# Shaping a nanobody against a PilT domain protein

A helical tyrosine, offering both an aromatic face and hydrogen bonds, distinguishes this acid-rich site on a PilT domain protein. The binder is a nanobody, and numbering runs sequentially along each chain. All structures and binding outcomes here are predicted, not measured.

Target: MESYVFDTYAVLGYFLDEPSAETIAGILELAKNNQIRLYMSWINVGEVYYIIQRRYDRKIAIELVENIKAWPIELIKVSHEQVIVAGDIKAKYPMSLGDSYVAALTIQVRGVLLTADKEFQQLENRIIKIKWLRKHR

Starting nanobody: QVQLQESGGGLVQPGGSLRLSCAASGSISSKYDMGWYRQAPGKQREPVAISFSKGGILYAEPVKGRFTISRDNAQNKVYLQMNSLKPEDTAVYYCWLDNFEQFRRSWGQGTQVTVSS

In silico complex, binder last:
Amino acid sequence: MESYVFDTYAVLGYFLDEPSAETIAGILELAKNNQIRLYMSWINVGEVYYIIQRRYDRKIAIELVENIKAWPIELIKVSHEQVIVAGDIKAKYPMSLGDSYVAALTIQVRGVLLTADKEFQQLENRIIKIKWLRKHR
Amino acid sequence: QVQLQESGGGLVQPGGSLRLSCAASGSISSKYDMGWYRQAPGKQREPVAISFSKGGILYAEPVKGRFTISRDNAQNKVYLQMNSLKPEDTAVYYCWLDNFEQFRRSWGQGTQVTVSS
């Protein structure tokens, strides 16, 4: 059974119907049917929360977080091991600390990162596998 | 699968009003998120107004205070009241619903709204 990792923008793409939204819906359906395992860090849930709160309001942000909690996705708390792995990545590669945690989770679950963020290209086939989301319909 | 059909689009002068209606062919329950998206020529489709199943309502910033979404689950309809229309509101408007338990999204065929003097 293959494992996938969502970043913040996979969730936002679904919520806002960005070009990748149909792909994300299909992956959620597969996870609901136990055909894949799907993971997301609580750090990225927090990022969805503040982005939606900033752009719209707190009530909508809370509602979206509650919806994500009901999704067929495992929400992973940050572990001490993830902190060290993320730090090692951040020290070696020019990327945000948040993206370093996404990469650390992807390694931990032996998964494939679902992203459209080109920042992750420097990690592909070195330390993580990536399934690239489309930016255009 | 739920099928959606929009109506109520048309040509209107700036400052005018239109009311869009969306009829669903299948049962709509309170568990669906429903709303309206629009696509102007040469642009990507964007959210306009969303009525969330748990009661929250999202409006895109350019339409706040001018547009009002409402839903009638008993009649399987959702509405968009559009007031104080501007030329930049010109687009094809799509009705949308999302069944978050099935992750199957439904789109209408779209209705054209044109705001022109």

That tyrosine, target Tyr14, initially meets Asp98 and Arg105 in the nanobody's CDR3 loop. Binder Phe103 lies against target Leu28, Lys32, Trp71 and Pro72. In CDR2, Phe52 and Leu58 cover target Phe15 and Ile60, while the framework reaches target Asp17.

## 1. G56L and L58N

G56L with L58N: probable impairment of binding. In CDR2, Gly56 only grazes target Glu63, whereas Leu58 rests against target Phe15, Tyr56 and Ile60. Polar asparagine may suit that hydrophobic patch poorly, but the variant cannot be placed reliably and neither swap is isolated.

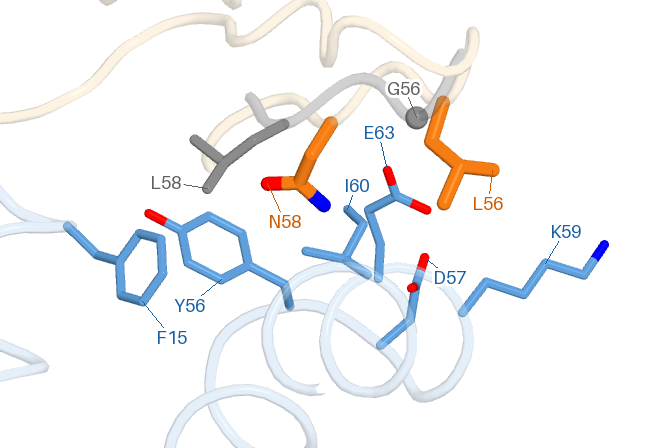
G56L and L58N near target Phe15, Tyr56, Ile60 and Glu63, with old side chains gray, new ones orange and target residues blue. In every panel, a dashed line is a polar contact in that particular model; the text counts only contacts that most of the models share.

## 2. K54L, G56A and R105S

The predicted outcome for K54L, G56A and R105S, compared with the running best, is a loss. Binder Lys54 and Gly56 hardly reach the target, but Arg105 forms salt bridges with target Asp17 and Glu22. Serine gives up that charge, though without a dependable structure the cause stays open.

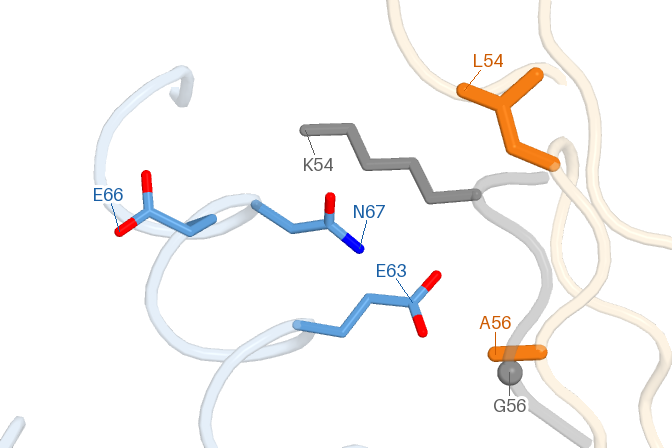
K54L and G56A, overlaid on the earlier pose, near target Glu63, Glu66 and Asn67.

## 3. K54L

Engineered into the running best, K54L alone loosens predicted binding. Binder Lys54 skims target Glu63, Glu66 and Asn67, and the leucine's placement is uncertain. In the starting pose, a positive charge may help by attracting this acidic stretch from a distance.

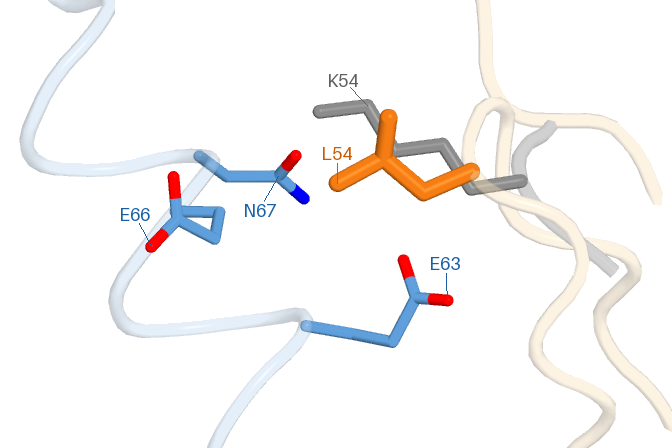
K54L beside target Glu63, Glu66 and Asn67.

## 4. S53A

Modelled engagement of the target by the S53A variant wanes. Ser53 in CDR2 has no stable partner on the target, and the variant finds no clear binding mode. The contacts do not explain the loss.

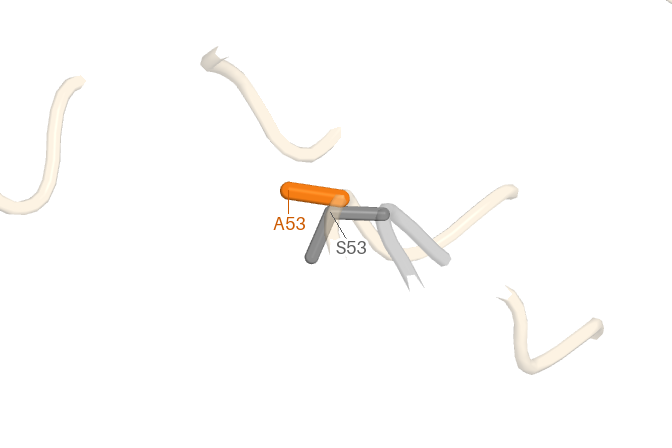
S53A, with no target residue close enough to draw.

## 5. R104H

Honestly, the R104H variant looks like a step backward in the prediction. Arg104 in CDR3 forms a salt bridge with target Glu29. Histidine is shorter and mostly neutral, so it probably cannot keep that pairing, although its position is unresolved.

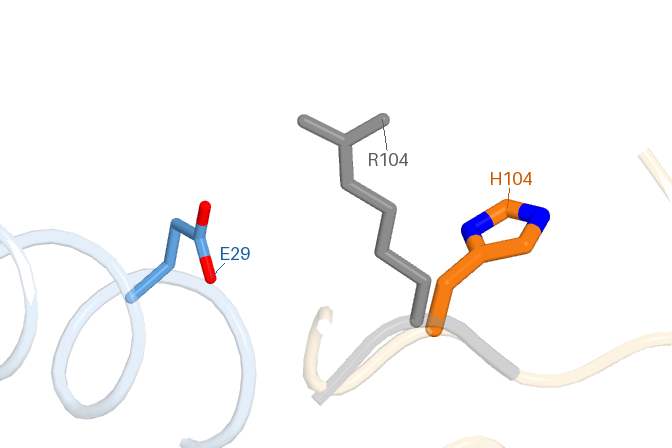
R104H beside target Glu29.

## 6. D98A

D98A: probable impairment of binding. Binder Asp98 leans on target Tyr14 and hydrogen bonds to it. The variant has no trustworthy pose, but alanine's methyl group cannot hydrogen bond, which plausibly accounts for the loss.

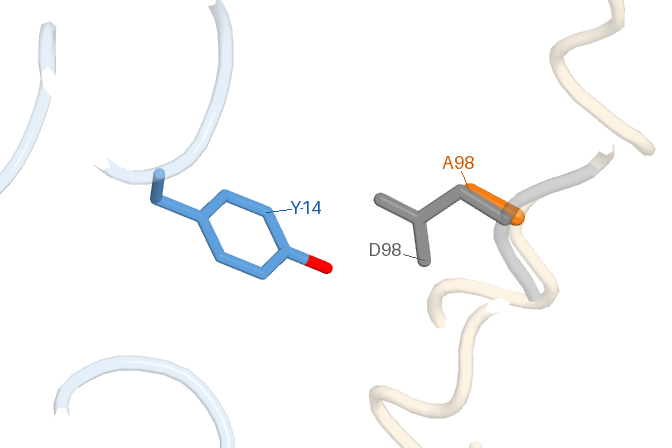
D98A beside target Tyr14.

## 7. K54H and G56R

Against the running best, the computed outcome for K54H with G56R is a loss. Both original CDR2 residues sit at the fringe of target Glu63. Arginine might seem a natural partner for that acid, but its bulk may not fit where glycine sits. No reliable structure settles the question.

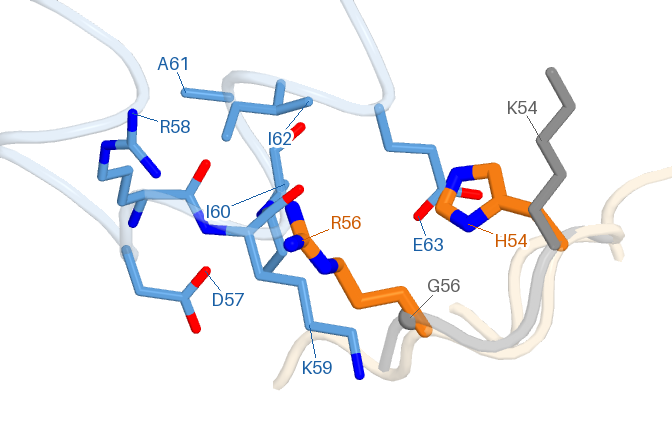
K54H and G56R, overlaid on the earlier pose, near target Lys59, Ile60 and Glu63.

## 8. K54L, G56A and D98R

Built into the running best, K54L, G56A and D98R tighten predicted binding greatly, and all three are carried forward. The pose shifts. Binder Leu54 and Ala56 now press against target Glu63 and, along with Ser53, make backbone hydrogen bonds to it. Ala56 also meets target Lys59 and Ile60, while binder Arg98 lies along target Tyr14 and hydrogen bonds to its backbone.

The shift involves trades. Binder Phe52 leaves target Phe15 and Ile60 for Leu64, framework Arg45 loses its salt bridge to target Asp17, and binder Asp33 approaches the like charge of Glu63. Since K54L and G56A also appear in variant 2, their value seems to depend on the accompanying swaps.

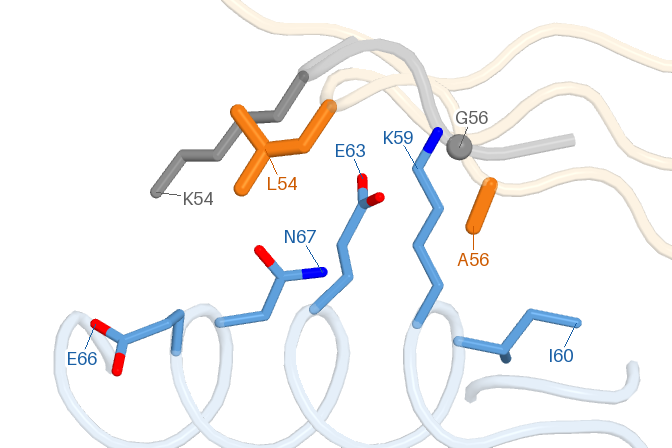
K54L and G56A near target Lys59, Ile60, Glu63 and Asn67.

## 9. L54F, L58F and R98N

Predicted engagement by the L54F, L58F and R98N variant wanes sharply, leaving no credible pose. Binder Leu54 and Leu58 contact target Glu63 and Tyr56 respectively, and larger rings may crowd them. Asparagine also lacks arginine's charge and reach along target Tyr14. Any of these could be responsible.

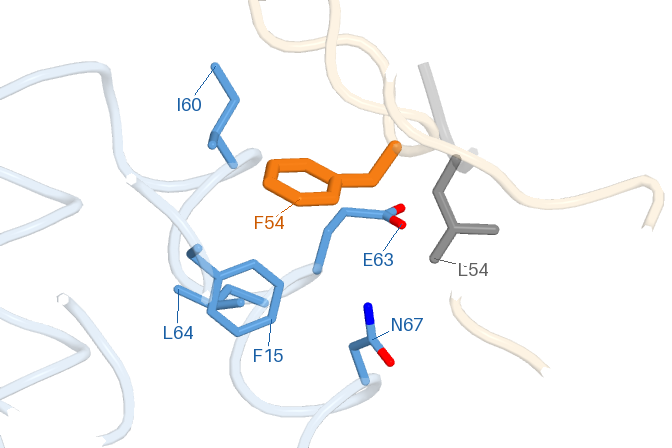
L54F among target Phe15, Ile60, Glu63, Leu64 and Asn67.

## 10. G55Q

The G55Q variant looks like a wash in the model and is not kept. Glycine and glutamine alike only brush target Lys59 and Glu63, so this CDR2 position seems to have room for a side chain without rewarding this one.

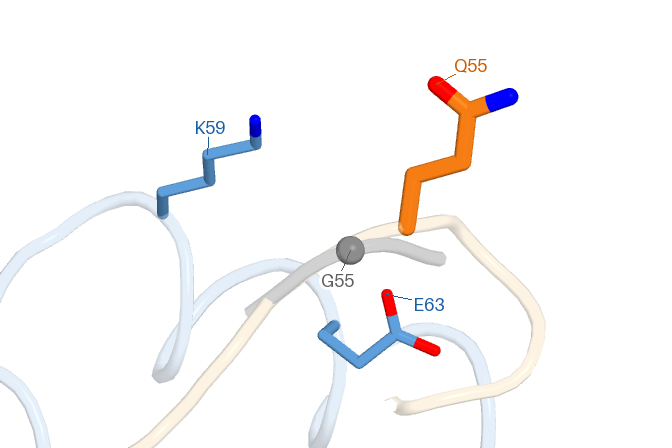
G55Q near target Lys59 and Glu63.

## 11. R105S

R105S: probable large improvement in binding, giving a new running best. Binder Ser105 replaces arginine's salt bridge to target Asp17 with a hydrogen bond. Asp17 also gains a salt bridge from binder Arg98 and a hydrogen bond from Trp96, while binder Arg104 settles against target Ala25. The smaller residue apparently makes room for its neighbors.

This design differs from variant 2 only by D98R, so in this background arginine at 98 separates a predicted loss from a large gain.

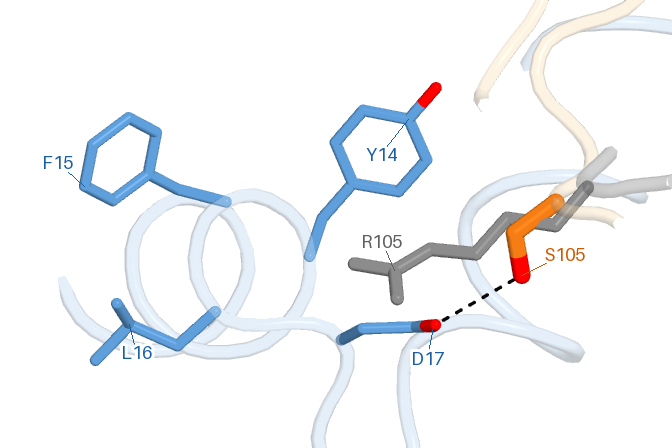
R105S near target Tyr14, Phe15, Leu16 and Asp17.

## 12. L54S, R98Q and F100G

The predicted outcome for L54S, R98Q and F100G, relative to the running best, is a heavy loss. Beforehand, binder Leu54 holds target Glu63, Arg98 spans target Tyr14 and Asp17, and Phe100 covers target Asn67, Ala70 and Trp71. None of the replacements keeps a lasting contact. The pose moves, and binder Ser53 and Gly55 lose their backbone bonds to Glu63. The damage cannot be assigned to one swap.

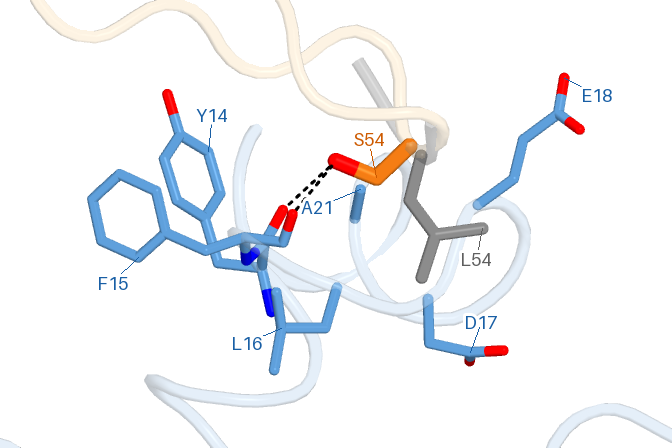
L54S, with the old binder overlaid on the new pose, near target Tyr14, Phe15 and Asp17.

## 13. D33K and F103L

Introduced into the running best, D33K and F103L loosen computed binding severely, and the pose becomes uncertain. Lysine in CDR1 could in principle relieve the repulsion between binder Asp33 and target Glu63. However, binder Phe103 occupies a broad patch that includes target Tyr14, Ala25, Leu28 and Pro72. Leucine may fill it poorly, though D33K could also be at fault.

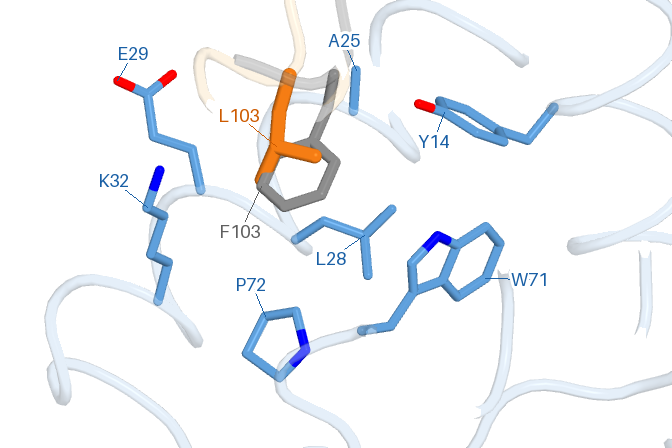
F103L among target Tyr14, Leu28, Lys32, Trp71 and Pro72.

## 14. E101D and Q102T

Modelled engagement by the E101D and Q102T variant intensifies, and it becomes the running best. In CDR3, Asp101 keeps the backbone hydrogen bond to target Lys32, while position 102 exchanges a glancing contact with target Glu29 for one with Ala25. These small differences do not explain the gain.

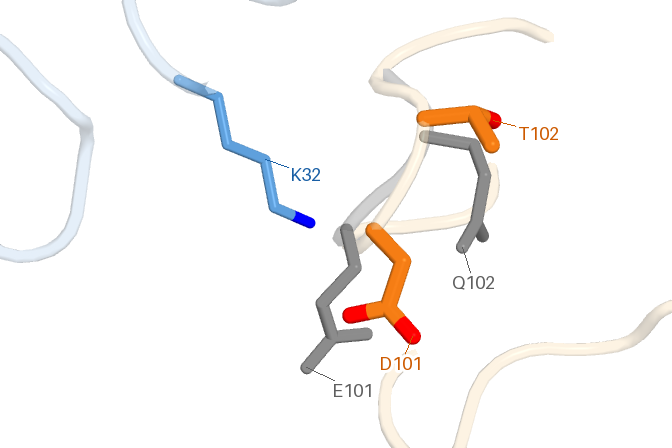
E101D and Q102T near target Lys32.

## 15. L54F and D101E

The L54F and D101E variant looks like a step backward in predicted binding. Binder Phe54 spreads over target Glu63, Leu64 and Asn67 but lacks leucine's backbone bond to Glu63, and binder Phe52 lifts off target Ile60 and Glu63. The restored Glu101 still bonds to target Lys32. The ring may disturb CDR2, although the reversion could contribute.

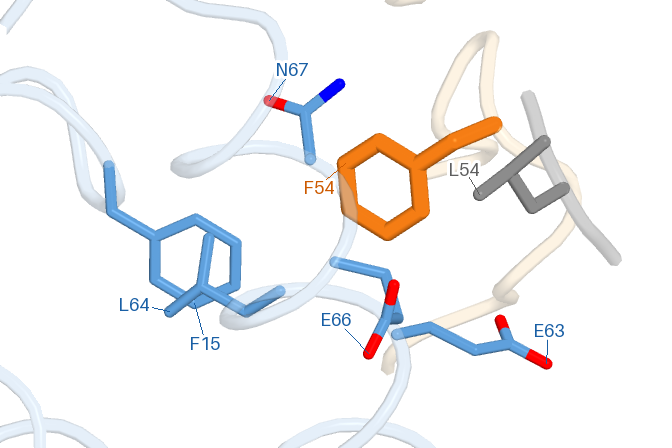
L54F near target Phe15, Glu63, Leu64 and Asn67.

## 16. F52Y, F100L and D101N

F52Y, F100L and D101N: a probable wash for binding, so the running best stands. Binder Tyr52 keeps phenylalanine's contacts with target Ile60, Glu63 and Leu64, and Asn101 keeps the backbone bond to target Lys32. Binder Leu100 lets go of target Asn67 and Ala70, suggesting that those contacts are dispensable or that the other swaps compensate.

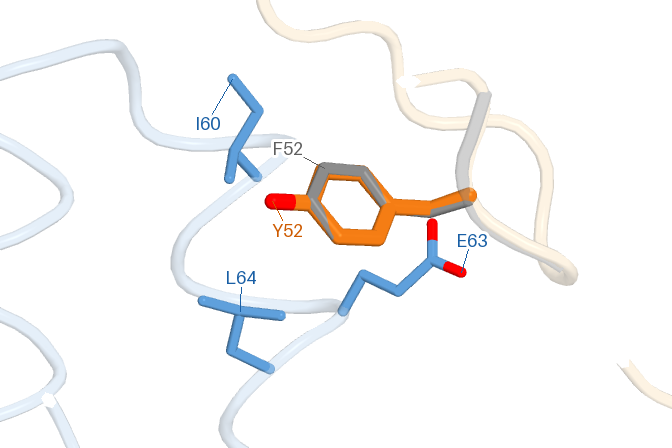
F52Y against target Ile60, Glu63 and Leu64.

## What the target wants

The best design is variant 14, which carries K54L, G56A, D98R, E101D, Q102T and R105S. It is predicted to bind far better than the start, with a confidently modelled interface.

Final nanobody: QVQLQESGGGLVQPGGSLRLSCAASGSISSKYDMGWYRQAPGKQREPVAISFSLGAILYAEPVKGRFTISRDNAQNKVYLQMNSLKPEDTAVYYCWLRNFDTFRSSWGQGTQVTVSS

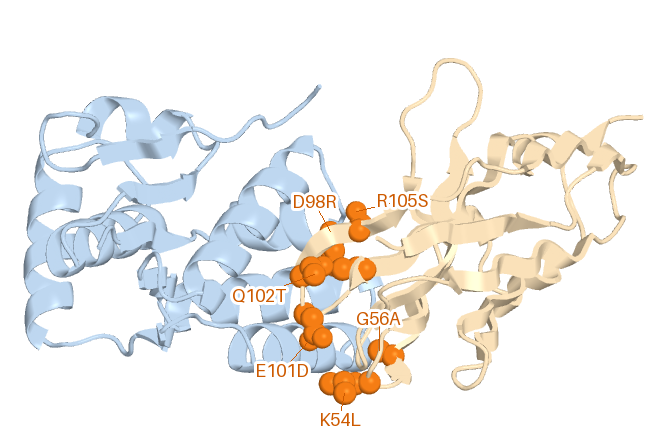
The final complex, with the target pale blue, the binder pale orange and side chains that differ from the start as orange spheres.

In CDR2, the predictions favor backbone hydrogen bonds from binder positions 53 to 56 to target Glu63. That arrangement comes with leucine at 54 and a small alanine at 56, flanked by an aromatic ring at 52 and leucine at 58 over target Ile60.

In CDR3, they favor a long, positive Arg98 reaching target Tyr14 and Asp17, paired with a small, polar Ser105. Binder Phe103 supplies a broad hydrophobic face, and Arg104 complements target Glu29. The shorter pair Asp101 and Thr102 is preferred, for reasons the contacts leave unclear.

The predictions argue against alanine at binder position 53 or 98 and histidine at 104, at least in the starting design. Bulk at 56, rings at 54, amides at 98 and replacements for Leu58 or Phe103 also look best avoided, although each is tested only alongside other swaps.